Tuning an antibody Fv against a DRTGG domain-containing protein

The target is a DRTGG domain-containing protein from Erysipelotrichaceae, and the sequence used may represent just one domain. Its site is mostly helical, with flanking loops, and mixes exposed leucines and methionines with charged side chains.

Target sequence: MKLKQLLQLIDGTALTPYDENQEFNYVFASDLMSDVLALVQKDSDQTVLVTGLCNAQSLRTADMLDIGTVLYVRDKHVSDEDLQLAESMGLTLLATRCTMYETCGLLYGHGLKPVEKA

Starting Fv, heavy and light variable domains: VH: EVQLVESGGGLVQPGGSLRLSCAASGFKTKSESMNWVRQAPGKGLEWVSYISRRSKRIYYADSVKGRFTISRDNAKNSLYLQMNSLRAEDTAVYYCARYSIGLVGNFLYKAIEYWGQGTLVTVSS VL: DIVMTQSPLSLPVTPGEPASISCRSSQSLYLGDGYYSLDWYLQKPGQSPQLLIYLASERASGVPDRFSGSGSGTDFTLKISRVEAEDVGVYYCMQNLYRITFGQGTRLEIK

Computed backbone of the complex, before any changes:
């Protein structure tokens, strides 16, 4: 699924510069960053991290795991400091007003897969 | 036990090149983010370079950008720093360092918990 | 880059007395939920650095409880409640929010 299609599906916005042709095959959704570290071991460059944890910790976790795209649910506000941090790390930040369950249901129902086990 | 052993330091002339190696044991480099940190004689610590777990994110200090290249060879469980166009100000002890990841409540921390003993690079005529 | 400024740069201390080291960052190091991306290291003479404090206030494994860290926003403090001879060395604060930067170091000495 291309980023443009993903944004249309979830009624989302990009908070940072983005490549609308970036492709994704996987989603991992969690507010628990320890699970992200433990379970996102492969194909992190094709994975969208879906989270409600809107702070520097989710950005640092994505950066450490080579996850290039973070999607914040429930229309969370991202501070100017965190936007600058994301840009310096080369991360793509997205937002949706959808809840976690809605977001996951839409993405799964349209072909994005759970991350493969390591 | 986790161990990091640097090698490849020595005396080199300005404009020369060196390749530093860091042999890791007690963990697999393919699973960890790695750093080079240096310390000029009698001076403070200076971060040099970072490489992510999958080598997709590589960062350099501005003072070394374009001259130094960080890399890893996971088959040899080793980290490297290729240093080109060396200058007198690059004279330092170079440390190989690994992030550790731990948990405080629901939050992960990362910190440089494991350091090698360092290897001295001297850039002098 | 985030600039880290330590004070004092030299700290002579009588054994058994407290010591306090300040660190200030050029921007907030806040991570969320009361945590800050500020670490403290000790480099003893002739040794590699060792981690003392992470997340501004959490002691690393094996670090004595006479060491404590505090602070918020941009202002952080390392305290040693009773300095011992083995505490001699250079103390560095470090941010790891974005690209590591270190403070200049504080040399703690027994007078």
């Amino acid at each position: 699924m291309k980023l443009k299609q993903l944004l249309q599906l979830i009624d989302g916005t990009a908070l940072t510069p983005y490549d609308e042709n970036q492709e994704f095959n996987y989603v991992f959704a969690s507010d628990l960053m320890s699970d992200v570290l433990a379970l996102v071991q492969k194909d992190s460059d094709q994975t969208v991290l879906v989270t409600g944890l809107c702070n520097a910790q989710s950005l640092r976790t994505a950066d450490m795991l080579d996850i290039g795209t973070v999607l914040y649910v429930r229309d969370k506000h991202v501070s100017d400091e965190d936007l600058q941090l994301a840009e310096s790390m080369g991360l793509t930040l997205l937002a949706t007003r959808c809840t976690m369950y809605e977001t996951c249901g839409l993405l799964y129902g349209h072909g994005l897969k759970p991350v493969e086990k390591a | 036990e986790v161990q990091l052993v640097e090698s490849g330091g020595g005396l080199v002339q300005p404009g020369g090149s060196l390749r530093l190696s860091c042999a890791a044991s007690g963990f697999k480099t393919k699973s960890e983010s790695m750093n080079w940190v240096r310390q000029a004689p009698g001076k403070g610590l200076e971060w040099v370079s970072y490489i992510s777990r999958r080598s997709k994110r590589i960062y350099y200090a501005d003072s070394v950008k374009g001259r130094f290249t960080i890399s890893r060879d996971n088959a040899k469980n080793s980290l490297y720093l290729q240093m080109n166009s060396l200058r007198a100000e690059d004279t330092a002890v170079y440390y190989c360092a690994r992030y550790s990841i731990g948990l405080v409540g629901n939050f992960l921390y990362k910190a440089i918990e494991y350091w090698g003993q360092g290897t001295l690079v001297t850039v002098s005529s | 880059d985030i600039v880290m400024t330590q004070s004092p740069l030299s700290l002579p201390v009588t054994p058994g007395e407290p010591a306090s080291i300040s660190c200030r960052s050029s921007q907030s190091l806040y991570l969320g939920d009361g945590y800050y991306s500020l670490d403290w290291y000790l480099q003893k003479p002739g040794q590699s650095p060792q981690l003392l404090i992470y997340l501004a206030s959490e002691r690393a494994s094996g670090v004595p409880d006479r060491f404590s860290g505090s602070g918020s926003g941009t202002d952080f403090t390392l305290k040693i409640s009773r300095v011992e001879a083995e505490d001699v060395g250079v103390y560095y604060c470090m941010q790891n929010l974005y690209r590591i930067t270190f403070g200049q170091g504080t040399r703690l000495e027994i007078k």

Numbering runs sequentially along each chain, without an antibody numbering scheme. Every structure and every effect on binding here comes from computation, and none has been measured.

The starting Fv is the first working design. Its CDR-H2 faces the target's acidic Asp63 and Asp66, while CDR-H3 covers a hydrophobic patch including target Leu32, Met33, Leu37 and Met64. The light chain reaches target Arg60 and Leu85.

1. With glutamine in place of heavy-chain Arg53, in CDR-H2, predicted affinity falls sharply. The arginine lies against target Leu65, and the mutant cannot be placed on the target with confidence. Glutamine is shorter and uncharged, but one lost contact does not explain so large a change. The working design stays.

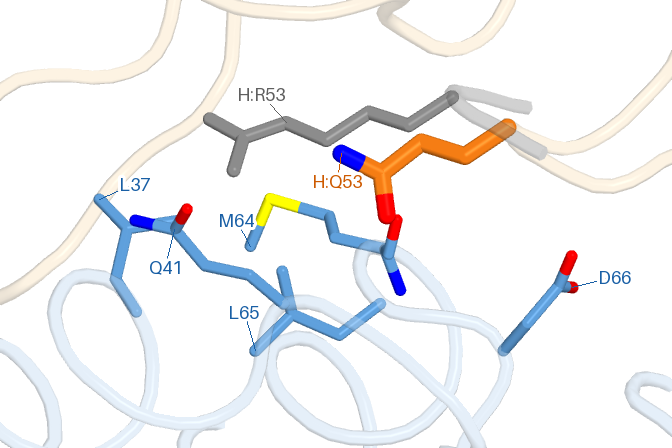
Glutamine in place of heavy-chain Arg53 near target Met64, Leu65 and Asp66, with the old side chain gray, the new one orange and target residues blue. Each close-up shows one of several predicted models, with close polar atoms joined by dashes; the text counts only contacts that most of the models share.

2. This trial puts phenylalanine in place of heavy-chain Leu108, lysine in place of light-chain Tyr30 and glutamine in place of light-chain Leu31. Predicted binding is greatly reduced. The CDR-H3 leucine nestles against target Met33, Ser34 and Leu37, while the two CDR-L1 residues graze target Ala56 and lean on Arg60, respectively. No reliable complex emerges. The ring may crowd the patch, or the lysine may repel target Arg60, but the three mutations cannot be separated.

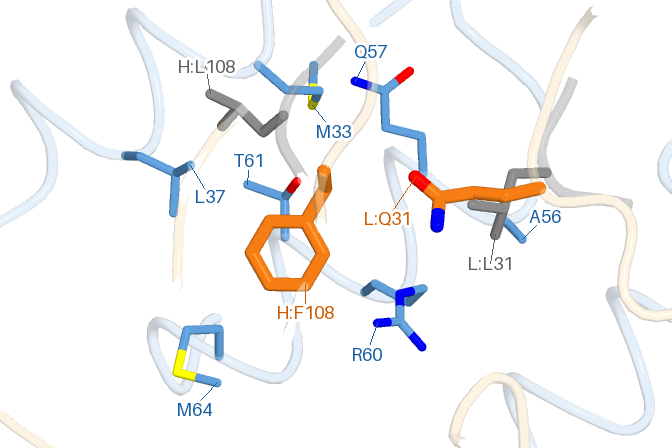
Phenylalanine in place of heavy-chain Leu108 and glutamine in place of light-chain Leu31, with target Met33, Leu37, Ala56 and Arg60.

3. Aspartate in place of heavy-chain Asn106, in CDR-H3, leaves predicted binding essentially unchanged. The similarly shaped side chain still rests on target Leu32 and adds a hydrogen bond to Ser34, while heavy-chain Leu108 loses touch with target Met33. These shifts may offset each other, and the mutation is not kept.

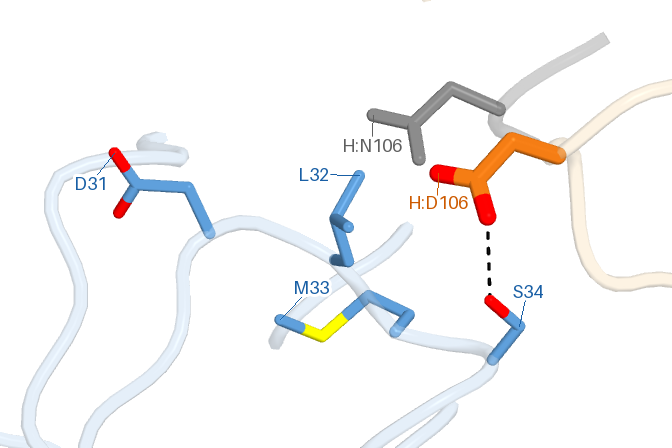
Aspartate in place of heavy-chain Asn106, beside target Leu32 and Ser34.

4. With glutamine in place of heavy-chain Arg53 and glycine in place of heavy-chain Arg54, the modelled interface deteriorates badly. The glutamine only brushes target Met64, Leu65 and Asp66. Glycine keeps the backbone hydrogen bond to target Asp66 but has no side chain to rest against it, and light-chain Leu31 and Asn96 both lose target Arg60. Since the glutamine alone already does poorly in this background, the glycine's share is unknown.

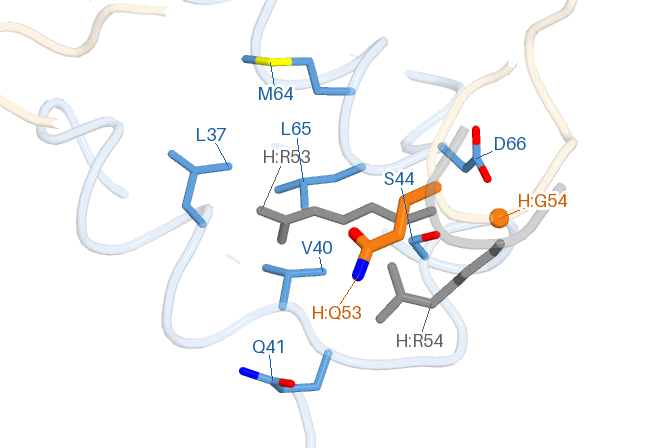
Glutamine in place of heavy-chain Arg53 and glycine in place of heavy-chain Arg54, near target Met64, Leu65 and Asp66.

5. Leucine in place of heavy-chain Arg57, isoleucine in place of heavy-chain Phe107 and aspartate in place of light-chain Asn96 make the Fv far less likely to bind, by the model. The CDR-H2 arginine forms salt bridges with target Asp63 and Asp66 and a hydrogen bond to the Met89 backbone, none of which a leucine side chain can supply. The CDR-H3 phenylalanine covers target Gln57, and the CDR-L3 asparagine hydrogen-bonds to Arg60. The mutant's position is uncertain, so the lost charge pairing is only a plausible cause.

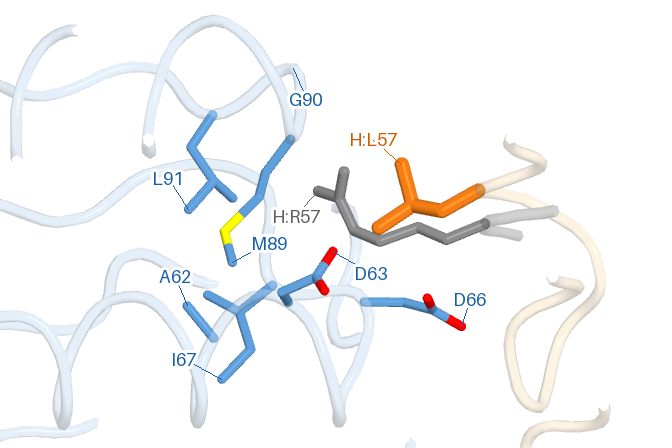
Leucine in place of heavy-chain Arg57, with target Asp63, Asp66 and Met89.

6. Next come proline in place of heavy-chain Arg57, valine in place of heavy-chain Phe107 and leucine in place of light-chain Tyr35. The set is expected to reduce affinity severely. Again no dependable binding mode appears. Proline removes the charge and may distort CDR-H2, whereas the CDR-L1 tyrosine has no stable target contact to lose. This trial and the previous one both remove the same arginine and phenylalanine, suggesting that at least one matters.

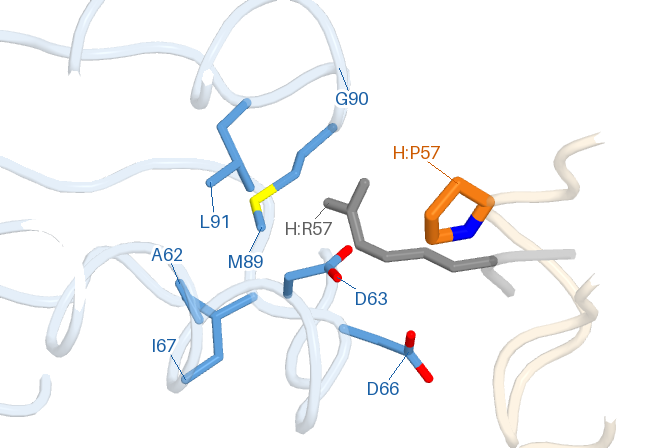
Proline in place of heavy-chain Arg57, with target Asp63, Asp66 and Met89.

7. Lysine in place of heavy-chain Arg54 makes little difference to predicted affinity. It preserves both the backbone hydrogen bond and the packing with target Asp66, and adds a bond to the Gln41 backbone. Light-chain Ser37 gains a hydrogen bond to target Arg60, while heavy-chain Leu108 slips off target Met33. Either long, basic side chain appears to suit this spot, and the working design keeps its arginine.

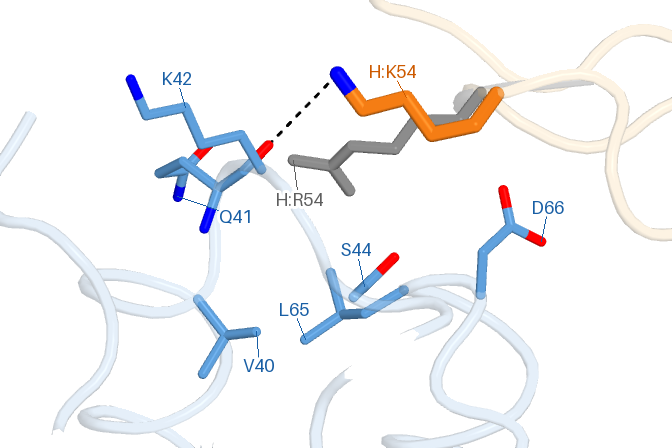
Lysine in place of heavy-chain Arg54, near target Gln41 and Asp66.

8. With glutamine in place of heavy-chain Lys110, in CDR-H3, predicted affinity rises. The lysine lies against target Met64 and Arg60, bringing two positive charges close together. Glutamine keeps the methionine contact and probably helps by removing that repulsion. Elsewhere, light-chain Leu31 gains backbone-to-backbone hydrogen bonds with target Ala56 and Gln57, and heavy-chain Arg54 bonds to target Ser44. This becomes the working design.

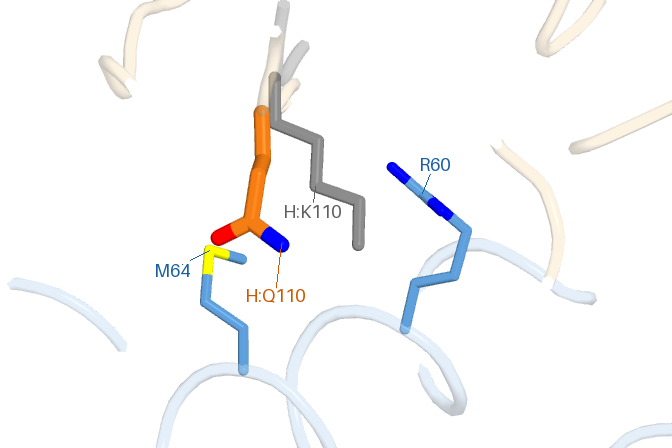
Glutamine in place of heavy-chain Lys110, beside target Arg60 and Met64.

9. Threonine in place of light-chain Leu31 causes a large drop in predicted affinity. It hydrogen-bonds to target Arg60, but gives up the leucine's packing there and both backbone bonds to Ala56 and Gln57. Heavy-chain Tyr59 also loses its bond to target Asp63, and light-chain Tyr98 leaves target Leu85. The leucine's nonpolar bulk may help seat CDR-L1, so it stays.

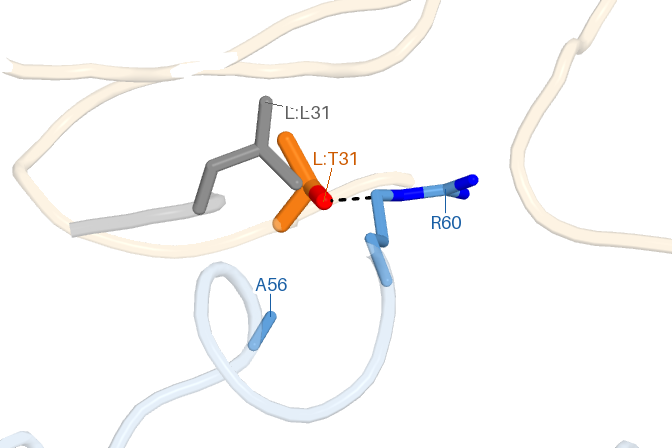
Threonine in place of light-chain Leu31, near target Ala56 and Arg60.

10. Given glutamine in place of heavy-chain Arg53 and serine in place of heavy-chain Leu103, the modelled interface improves. The glutamine trades packing against target Leu65 for a backbone-to-backbone bond with Met64, and heavy-chain Lys56 and Arg57 gain backbone bonds to target Asp66. The CDR-H3 serine drops the leucine's contact with target Ser34, which heavy-chain Leu108 picks up, although CDR-H3 loses some packing against target Thr61 and Met64. Both mutations are carried forward. The same glutamine fares badly in trials 1 and 4, so its effect seems to depend on context, perhaps the serine or heavy-chain Gln110.

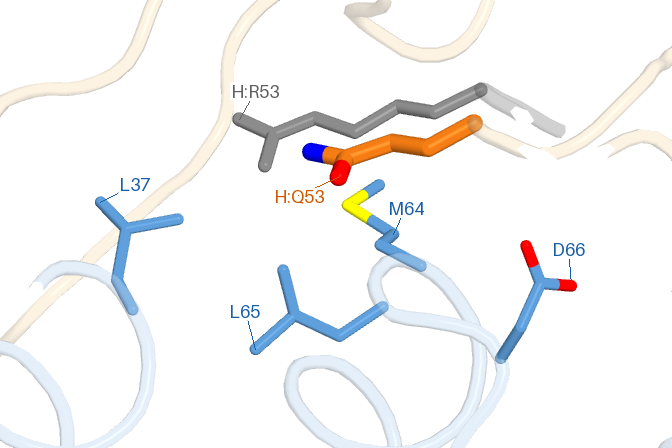
Glutamine in place of heavy-chain Arg53, with target Leu37, Met64, Leu65 and Asp66.

11. Aspartate in place of heavy-chain Asn106, now in the updated background, has no appreciable effect on predicted binding. Both side chains lie against target Leu32, so shape may count for more than charge here. The working design is unchanged.

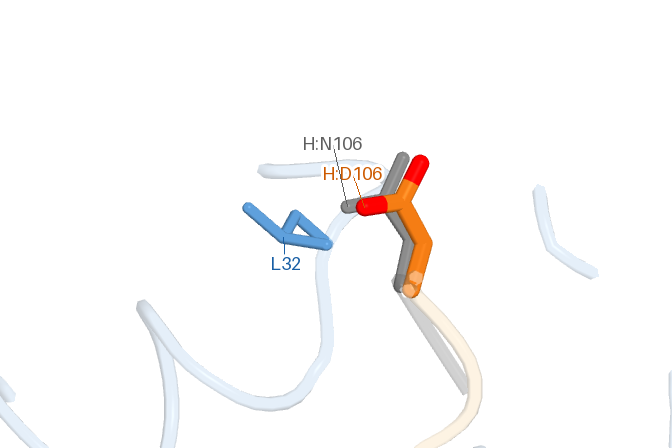
Aspartate in place of heavy-chain Asn106, against target Leu32.

12. Alanine in place of heavy-chain Ser33 and leucine in place of heavy-chain Tyr50 are together expected to reduce affinity. The CDR-H1 serine skims target Met64, and the CDR-H2 tyrosine skims Asp63 and Met64. Neither replacement holds a contact. Heavy-chain Tyr109 and Gln110 lose contacts with target Arg60, despite gains by heavy-chain Leu108 at target Thr61 and light-chain Ser37 at Arg60. The original residues may support CDR-H3, and both are retained.

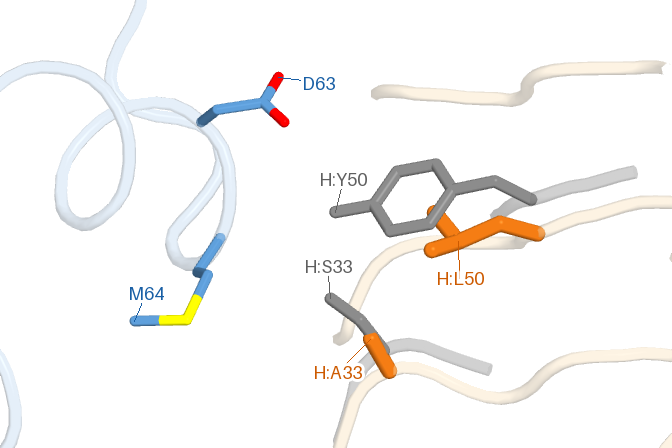
Leucine in place of heavy-chain Tyr50 and alanine in place of heavy-chain Ser33, near target Asp63 and Met64.

13. With aspartate in place of heavy-chain Asn106, valine in place of heavy-chain Leu108 and phenylalanine in place of light-chain Tyr98, predicted binding is improved. The aspartate still meets target Leu32. Valine keeps the packing with target Met33, Ser34 and Leu37 and the backbone bond to Gln57. The CDR-L3 phenylalanine stays against target Leu85, Ser88 and Met89, losing only a hydrogen bond to the Ser88 backbone. These contacts do not explain the gain. Aspartate alone is neutral, which points tentatively to the other mutations or the combination. All three join the working design.

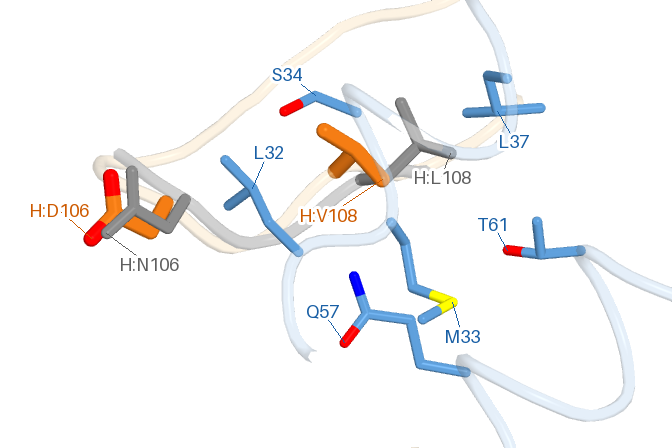
Valine in place of heavy-chain Leu108 and aspartate in place of heavy-chain Asn106, with target Leu32, Met33, Ser34 and Leu37.

14. This trial has phenylalanine in place of heavy-chain Thr29, arginine in place of heavy-chain Lys56 and phenylalanine in place of heavy-chain Tyr109. Predicted affinity falls steeply. Neither residue at the CDR-H1 position engages the target steadily. The arginine stays beside target Asp66 but loses the lysine's salt bridge to Asp45, and the CDR-H3 phenylalanine lacks the tyrosine's contact with target Arg60. Nearby bonds reshuffle, and a new salt bridge from heavy-chain Arg54 to target Asp66 evidently does not compensate. No single mutation can be blamed, and none is kept.

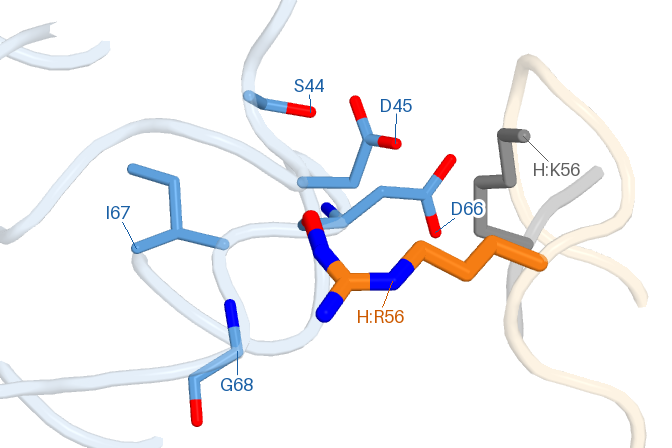
Arginine in place of heavy-chain Lys56, near target Asp45 and Asp66.

The best design overall comes from trial 13, with a confidently modelled interface and far better predicted binding than the start. It carries heavy-chain Gln53, Ser103, Asp106, Val108 and Gln110, plus light-chain Phe98.

Final sequences: VH: EVQLVESGGGLVQPGGSLRLSCAASGFKTKSESMNWVRQAPGKGLEWVSYISQRSKRIYYADSVKGRFTISRDNAKNSLYLQMNSLRAEDTAVYYCARYSIGSVGDFVYQAIEYWGQGTLVTVSS VL: DIVMTQSPLSLPVTPGEPASISCRSSQSLYLGDGYYSLDWYLQKPGQSPQLLIYLASERASGVPDRFSGSGSGTDFTLKISRVEAEDVGVYYCMQNLFRITFGQGTRLEIK

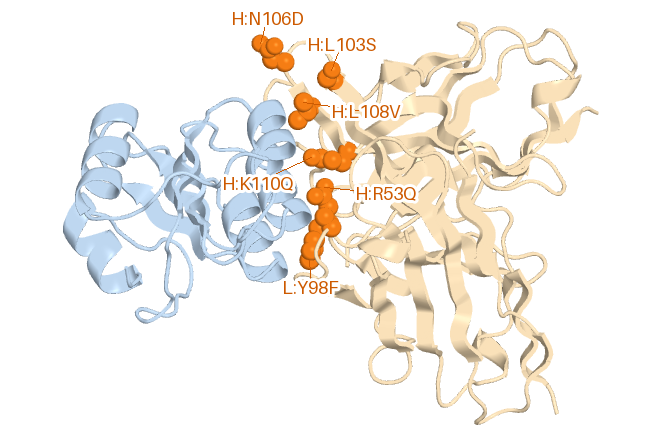
The final complex, with the target pale blue, the binder pale orange and side chains that differ from the start as orange spheres.

The predictions favor basic residues at heavy-chain 54, 56 and 57, facing target Asp45, Asp63 and Asp66, with heavy-chain Ser52 and Tyr59 adding hydrogen bonds. Beside target Arg60 they favor neutral partners: glutamine at heavy-chain 110, supported by heavy-chain Tyr109 and light-chain Asn96. Light-chain 31 prefers leucine, its backbone bonding to target Ala56 and Gln57. The hydrophobic patches suit a compact aliphatic side chain at heavy-chain 108, against target Met33 and Leu37, and an aromatic one at light-chain 98, against target Leu85 and Met89.

The clearest things to avoid, by these predictions, are a positive charge at heavy-chain 110 and a small polar residue at light-chain 31. Replacing heavy-chain Tyr50, Lys56, Arg57, Phe107 or Tyr109, or putting a ring at heavy-chain 108, also looks risky, though that evidence comes only from combined mutations.